# Substitutions in a minibinder against a Chitinophagaceae response regulator

The binder covered a largely hydrophobic helical face of a Chitinophagaceae response regulator, together with neighboring loops and a glycine-rich stretch. The binding effects described here, like the structures behind them, were predicted rather than measured.

Target: MNNELKILAVGYNEAIMEVILRLLNKQEGWSGKVALSRDAAESLFRSEPFDAVLLCAGVSKEEGQELRELFKQLHPQAKVIRHYGGGSGLLENEIRAAFEHNK

Starting 93-residue binder: SLRELRREIKELIKLIKKIKKRKGIEEGENVELKPKDKDAKELRKRAKKIAKLVKKLNVSGDVKETANLAKNAKSYEEMEFFSKNLLYYVRRQ

Folding the sequences together gives this model.
């Protein structure tokens, strides 16, 4: 069974996103990519099927809703998780919880 | 002790949130910790204390690295993120 999760992390703080990328790729069965701009996020999301999108530091509430709408149109089954200011431990739990709820 | 370390990290996180609220800094906003700002100085002092505690303890490289990231954070959002991350790793010790 293929348990590989493809995760796109969108955030505009380089230092935070470097850590998030490392943490995502450190987790067995996860594959993470980072977008440091809205244009990069849209380009990456269109080019690859992602299982989850993380909306991280620098993405405003309003922009986050716009991105959620866009990603839902492009890939209705992708999970969109809002994650501001929380540490990577909360991030791991949030991602797992999003997929544990789904049958 | 790890319990003292955990308490110091929790207090730092609470102080960061309090200062952000007072200054009107929104979640996710990337506001600089200016070196001459009194609030920023207090936060760095606490992050340095935590890093010193981490050096005294037999803890993982993730704890040591993350404590250093929190100490060297350039913004309120960075310090909050790294401090919460640090708390997570310390709890796993």
């Amino acid at each position: 069974m293929n348990n590989e999760l493809k995760i796109l992390a969108v955030g505009y703080n380089e230092a935070i996103m470097e850590v998030i990328l490392r943490l995502l790729n450190k987790q067995e069965g996860w594959s993470g990519k980072v977008a440091l701009s809205r244009d990069a996020a849209e380009s990456l999301f269109r080019s690859e099927p992602f299982d989850a999108v993380l909306l991280c530091a620098g993405v405003s509430k309003e922009e986050g809703q716009e991105l959620r709408e866009l990603f839902k149109q492009l890939h209705p089954q992708a999970k969109v998780i809002r994650h501001y200011g929380g540490g990577s431990g909360l991030l791991e739990n949030e991602i797992r919880a999003a997929f544990e709820h789904n049958k | 002790s790890l319990r003292e370390l955990r308490r110091e990290i929790k207090e730092l996180i609470k102080l960061i949130k309090k200062i952000k609220k007072r200054k009107g800094i929104e979640e996710g906003e990337n506001v600089e910790l200016k070196p001459k700002d009194k609030d920023a100085k207090e936060l760095r002092k606490r992050a340095k204390k935590i890093a010193k505690l981490v050096k005294k303890l037999n803890v993982s490289g993730d704890v040591k690295e993350t404590a250093n990231l929190a100490k060297n954070a350039k913004s309120y959002e960075e310090m909050e993120f790294f401090s919460k991350n640090l708390l997570y790793y310390v709890r796993r010790q």

All substitutions were in the binder. Each mutant was built from and compared with the incumbent, the best design so far, which stayed in place unless outperformed.

## p.Asp62Asn + p.Leu69Met + p.Glu77Tyr

In helix 3, Asp62 formed a salt bridge with target Lys26 and Leu69 grazed target Val19; Glu77, in helix 4, brushed target Ile16, Ala57 and Tyr84. Replacing all three worsened predicted binding greatly. No reliable pose emerged. Losing the charge pair may have contributed.

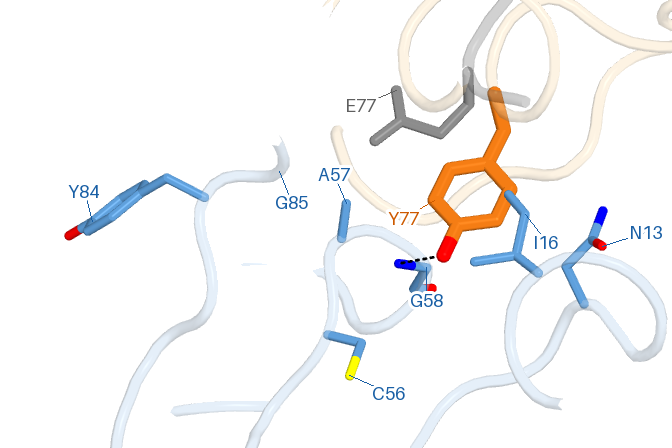
Binder p.Glu77Tyr near target Ile16, Ala57 and Tyr84, with the old side chain gray, the new one orange and target residues blue. The close-ups each come from a single predicted structure, whose polar contacts are dashed; a bond that most other predictions lack is treated as absent in the text.

## p.Glu65Tyr + p.Arg92His

Glu65, in helix 3, formed a salt bridge with target Arg22, while Arg92, in helix 4, had no lasting contact. Predicted engagement of the target waned. The mutant's placement was uncertain, plausibly because tyrosine could not supply the negative charge.

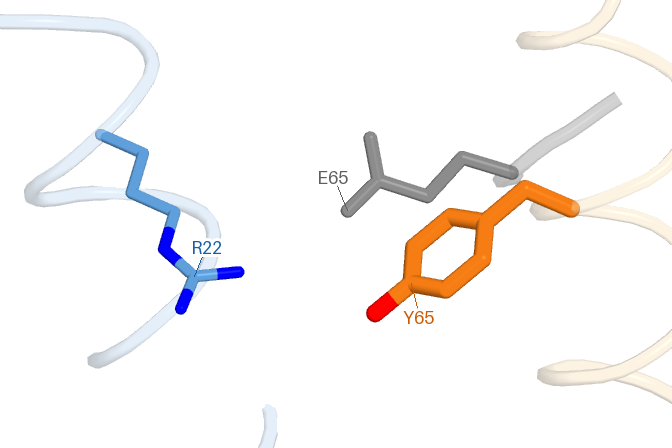
Binder p.Glu65Tyr beside target Arg22.

## p.Glu27Lys + p.Phe82Lys + p.Tyr88Thr

Loop residue Glu27 rested against target Tyr84; in helix 4, Phe82 lay against target Ala15 and Val19, and Tyr88 against target Gly89. With these substitutions, binding was likely to be much poorer. No dependable complex was obtained. Lysine at 82 probably suited the nonpolar patch badly, though it was not tested alone.

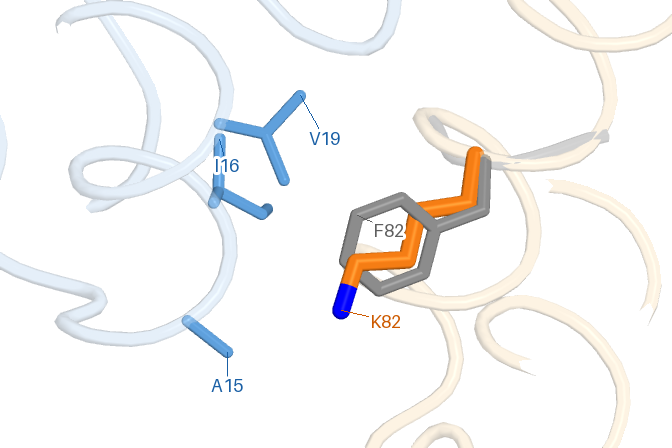
Binder p.Phe82Lys, overlaid on the incumbent's pose, with target Ala15, Ile16 and Val19.

## p.Glu27Pro + p.Tyr88Gln + p.Tyr89Val

Glu27 and Tyr88 contacted target Tyr84 and Gly89, respectively, and Tyr89 skimmed target Leu23 and Ser88. The mutant was predicted to be roughly affinity-neutral and was not retained. Pro27 and Val89 made no persistent contact, but Gln88 met target Gly87 and hydrogen-bonded to the backbone of target Ser88 and Gly89, perhaps offsetting those losses.

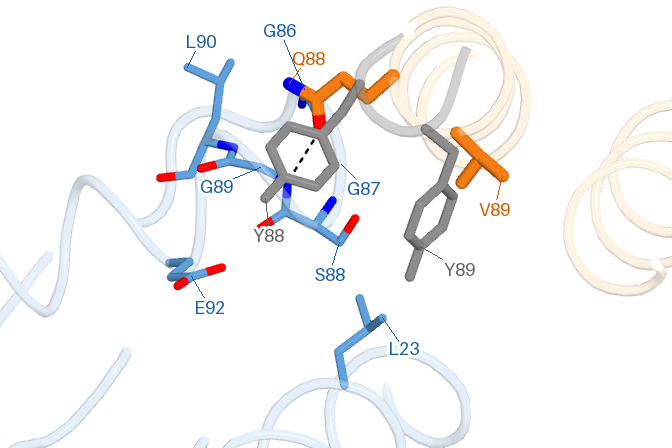
Binder p.Tyr88Gln + p.Tyr89Val near target Leu23, Gly87, Ser88 and Gly89.

## p.Glu77Asn + p.Glu80Lys + p.Phe81Ala

Along helix 4, Glu77 touched the target lightly, Glu80 grazed target Gly85, and Phe81 nestled against target Ile16, Val19, Ile20 and Gly87. These substitutions appeared to impair modelled binding severely. The pose was unresolved; alanine probably left the space beside that hydrophobic cluster unfilled.

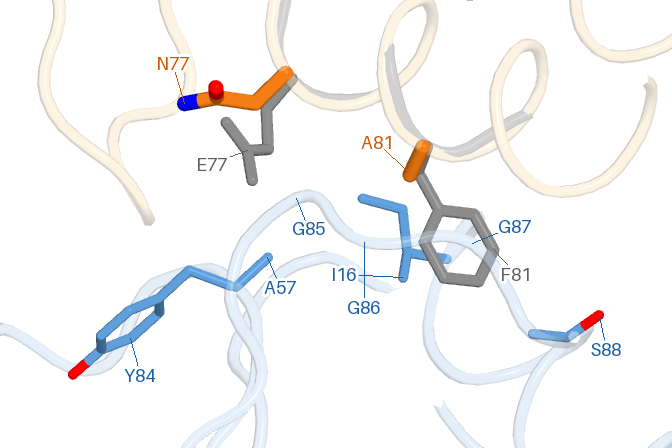
Binder p.Glu77Asn + p.Phe81Ala, overlaid on the incumbent's pose, near target Ile16, Ala57 and Gly87.

## p.Asp62Asn + p.Leu69Ala + p.Tyr88Ile

Asp62 paired with target Lys26, Leu69 brushed target Val19, and Tyr88 covered target Gly89. Computationally, the mutant bound less favorably than the incumbent. It could not be positioned reliably. The missing Asp62 charge was again a possible cause, inseparable from the other changes.

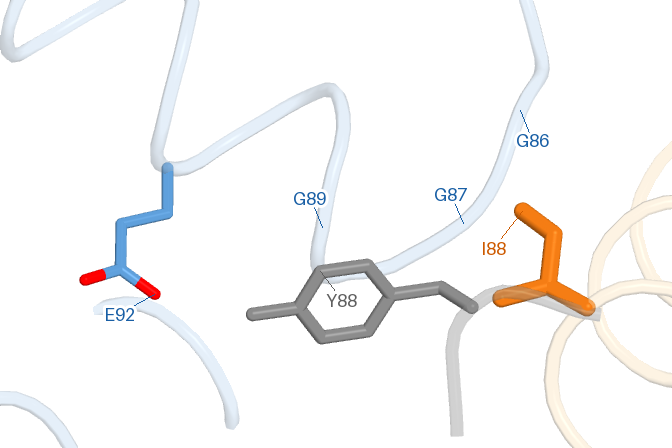
Binder p.Tyr88Ile near target Gly87, Gly89 and Glu92.

## p.Glu78Arg + p.Tyr89Leu

Glu78, in helix 4, hydrogen-bonded to target Asn13 and lay against it and Ile16; Tyr89 made only glancing contacts. The pair worsened predicted binding sharply. No trustworthy pose was found. Arginine, longer and oppositely charged, probably could not reproduce the fit around target Asn13.

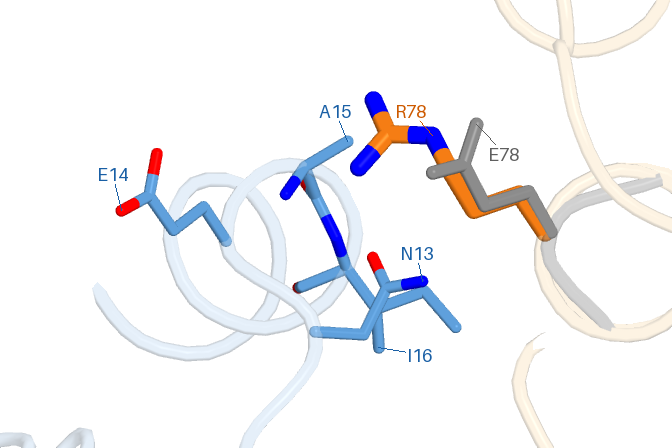
Binder p.Glu78Arg, overlaid on the incumbent's pose, with target Asn13, Ala15 and Ile16.

## p.Glu77Tyr + p.Glu80Val + p.Phe81Ser

Both glutamates had marginal contacts, whereas Phe81 sat against target Ile16, Val19 and Ile20. Modelled engagement waned steeply. The binding mode was indeterminate, and, as with alanine, a small residue at 81 probably sacrificed hydrophobic burial.

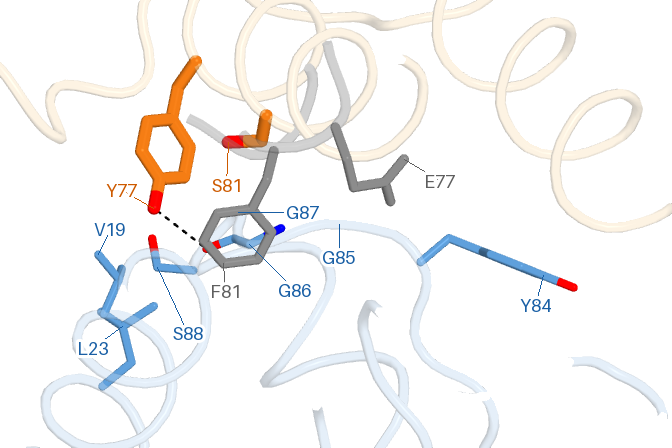
Binder p.Glu77Tyr + p.Phe81Ser near target Val19, Tyr84 and Gly87.

## p.Tyr88Trp

Tyr88 leaned on target Gly89. With tryptophan there, binding was expected to be poorer. The mutant lacked a credible pose. Since the slimmer glutamine had been tolerated in combination, the indole may have been too bulky for this site.

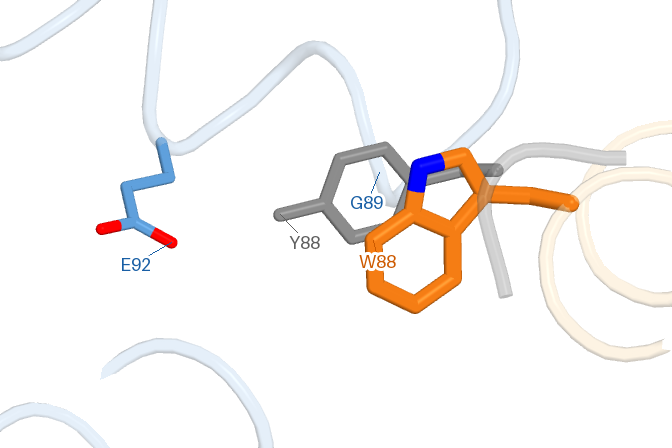
Binder p.Tyr88Trp with target Gly89 and Glu92.

## p.Gly28Asn + p.Asn30Gln + p.Lys84Glu

In the binder loop, Gly28 shared a backbone hydrogen bond with target Gly58, and Asn30 hydrogen-bonded to target Asn13. Lys84, in helix 4, bonded to the target Gly85 backbone and lay against Gly86. The combination was predicted to be affinity-enhancing and became the incumbent.

Asn28 kept the backbone bond, added another to the target Cys56 backbone and contacted target Ala57. Gln30 both bonded to and packed against target Asn13. Glu84 only skimmed the target glycines, and Phe82 lost touch with target Val19. The richer loop contacts may have outweighed these losses, although no substitution was isolated.

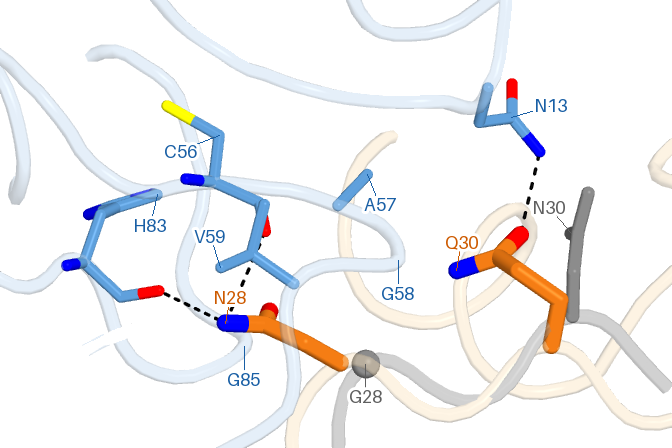
Binder p.Gly28Asn + p.Asn30Gln with target Asn13, Cys56, Ala57 and Gly58.

## p.Glu65Gln + p.Glu84Leu

Glu65 paired with target Arg22, and Glu84 grazed target Gly85 through Gly87. The substitutions appeared to impair predicted binding. Leu84 settled against target Gly85 and Gly86, but Gln65 scarcely reached target Arg22, and Asn28 lost its bond to target Gly58. Added packing apparently did not repay the lost polar interactions.

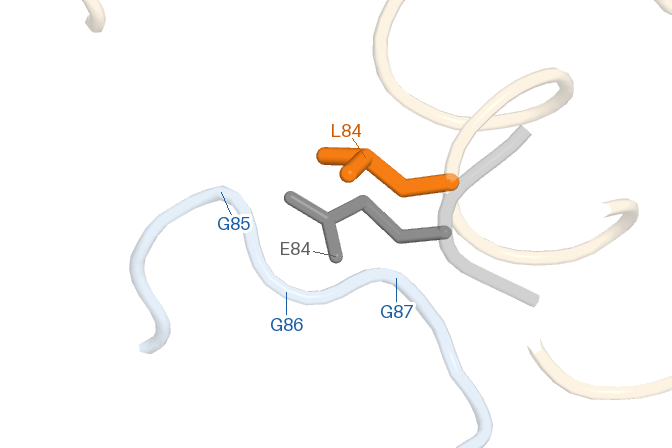
Binder p.Glu84Leu beside target Gly85, Gly86 and Gly87.

## p.Arg6Lys + p.Asn28Glu + p.Phe81Ala

Arg6, in helix 1, had no regular contact, Asn28 engaged target Cys56 through Gly58, and Phe81 covered target Ile16, Val19 and Ile20. Computationally, this mutant bound far less favorably. Its pose was unreliable. Losing the ring was again a likely cause, possibly compounded by disturbed loop bonds.

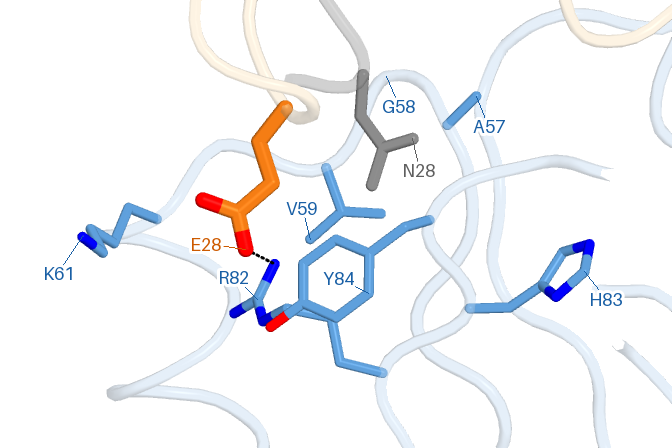
Binder p.Asn28Glu near target Ala57, Gly58 and Val59.

## p.Glu78Trp + p.Phe82Met

Glu78 engaged target Asn13 and Ile16, and Phe82 contacted target Ala15. Changing both worsened predicted binding drastically. No convincing arrangement resulted; tryptophan may have crowded target Asn13 while removing a hydrogen-bond acceptor.

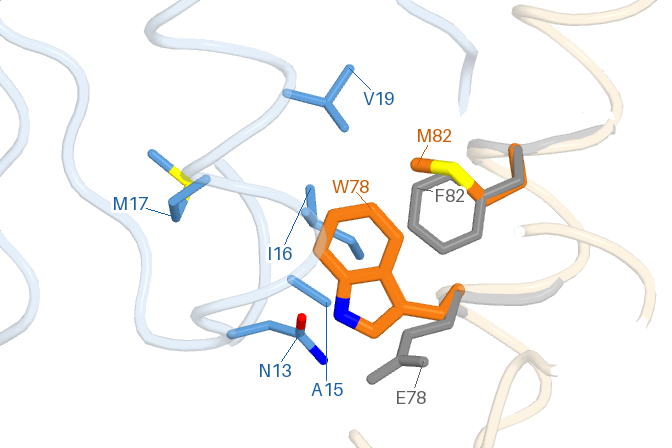
Binder p.Glu78Trp + p.Phe82Met, overlaid on the incumbent's pose, with target Asn13, Ala15 and Ile16.

## p.Glu77Leu

In the incumbent, Glu77 lay against target Ile16. Predicted engagement intensified with leucine, and this mutant became the incumbent. Leu77 contacted both target Ile16 and Ala57, and Asn85 gained packing against target Ser88. An aliphatic side chain probably matched these nonpolar neighbors better than a carboxylate did.

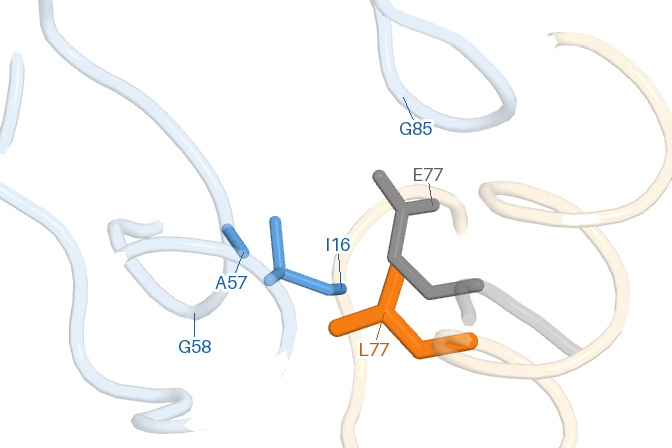
Binder p.Glu77Leu with target Ile16 and Ala57.

## p.Glu80Leu + p.Asn85Tyr

Glu80 had no sustained contact, while Asn85, also in helix 4, packed against target Ser88 and hydrogen-bonded to it and the Gly89 backbone. Binding was expected to be comparable after both substitutions, so the incumbent stayed. Leu80 remained unengaged. Tyr85 reached target Val19, Leu23 and Gly86 and bonded to target His83, while Asn28 gained contact with target Tyr84. The old and new interactions seemingly balanced.

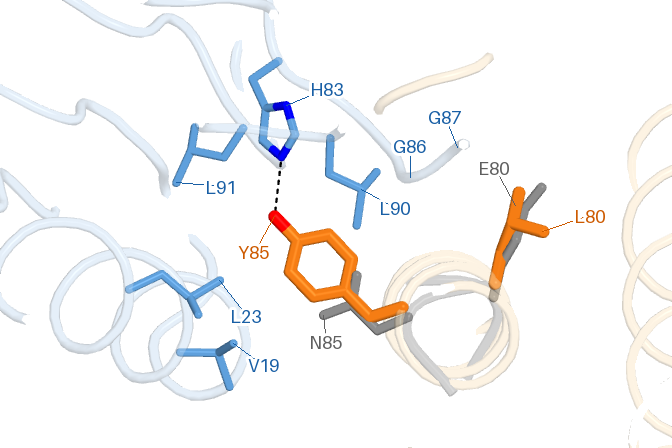
Binder p.Glu80Leu + p.Asn85Tyr near target Val19, Leu23, His83 and Gly86.

## p.Glu78Gln

Glu78 bonded to target Asn13 and packed against it and Ile16. The substitution was predicted to be affinity-reducing. Gln78 preserved those contacts, though Asn85 lost its packing on target Ser88. The contacts explained little, but a carboxylate may accept the hydrogen bond more strongly than an amide.

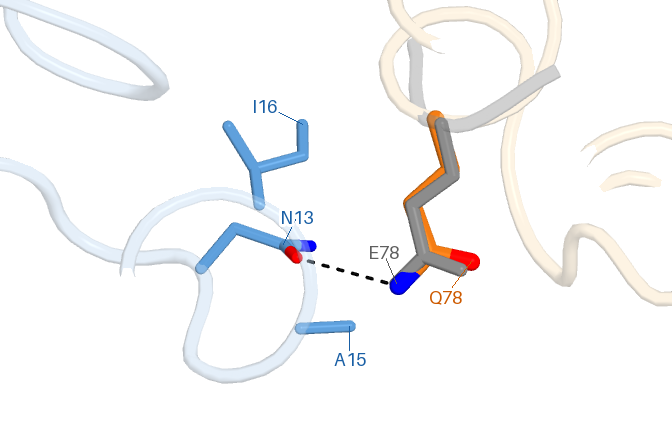
Binder p.Glu78Gln with target Asn13, Ala15 and Ile16.

## p.Phe82Tyr + p.Glu84Lys

Phe82 now lay against target Ala15 and Ile16, and Glu84 against target Gly86. The pair appeared to impair modelled binding heavily. Lys84 kept the glycine contact, but Tyr82 merely grazed its patch, and Gln30 lost a bond to the target Tyr12 backbone. The hydroxyl may have suited this nonpolar surface poorly, though the charge reversal could also have mattered.

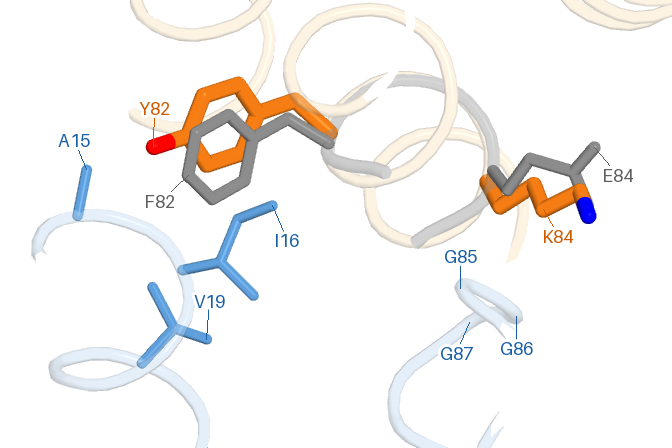
Binder p.Phe82Tyr + p.Glu84Lys with target Ala15, Ile16, Val19 and Gly86.

## p.Arg44Met + p.Asn85Leu

Arg44, in helix 2, had no stable contact; Asn85 hydrogen-bonded to target Ser88 and Gly89. Computationally, the mutant bound more favorably and replaced the incumbent. Met44 likewise made no lasting contact, and Leu85 only brushed target Val19, Gly87 and Ser88. The contacts did not explain the gain, which could not be assigned to either substitution.

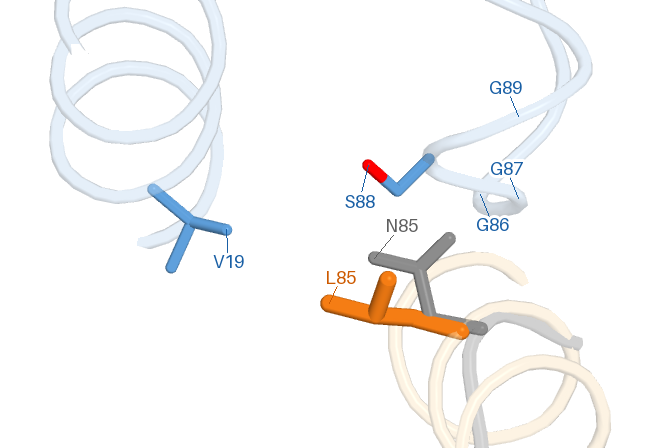
Binder p.Asn85Leu near target Val19, Gly87 and Ser88.

## Final design and target preferences

The best design carried p.Gly28Asn + p.Asn30Gln + p.Arg44Met + p.Glu77Leu + p.Lys84Glu + p.Asn85Leu. It was predicted to bind far better than the starting binder, through a confidently modelled interface.

Final binder: SLRELRREIKELIKLIKKIKKRKGIEENEQVELKPKDKDAKELMKRAKKIAKLVKKLNVSGDVKETANLAKNAKSYLEMEFFSELLLYYVRRQ

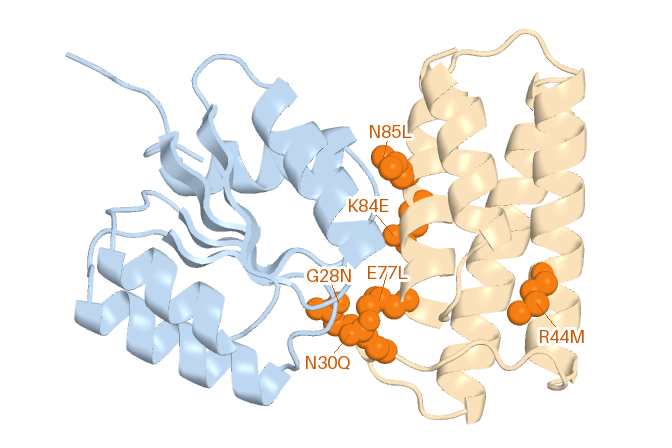
The final complex, with the target pale blue, the binder pale orange and side chains differing from the start as orange spheres.

The predictions favored a nonpolar center on binder helix 4: Phe81 and Phe82 over target Ala15, Ile16, Val19 and Ile20, with Leu77 against target Ile16 and Ala57. Around it, they favored acidic side chains, with Glu78 at target Asn13, Glu65 at target Arg22 and Asp62 at target Lys26. Loop amides Asn28 and Gln30 suited the target backbone at Tyr12, Gly58 and Val59, and the side chain of target Asn13. Near the glycine-rich stretch, binder position 85 accommodated asparagine, tyrosine or leucine, and 88 tyrosine or glutamine.

The predictions disfavored small residues at 81, replacement of Phe82, tryptophan at 88 and loss of the acid at 62, 65 or 78. Only the preferences at 77, 78 and 88 drew on single substitutions; the rest were inferred from combinations.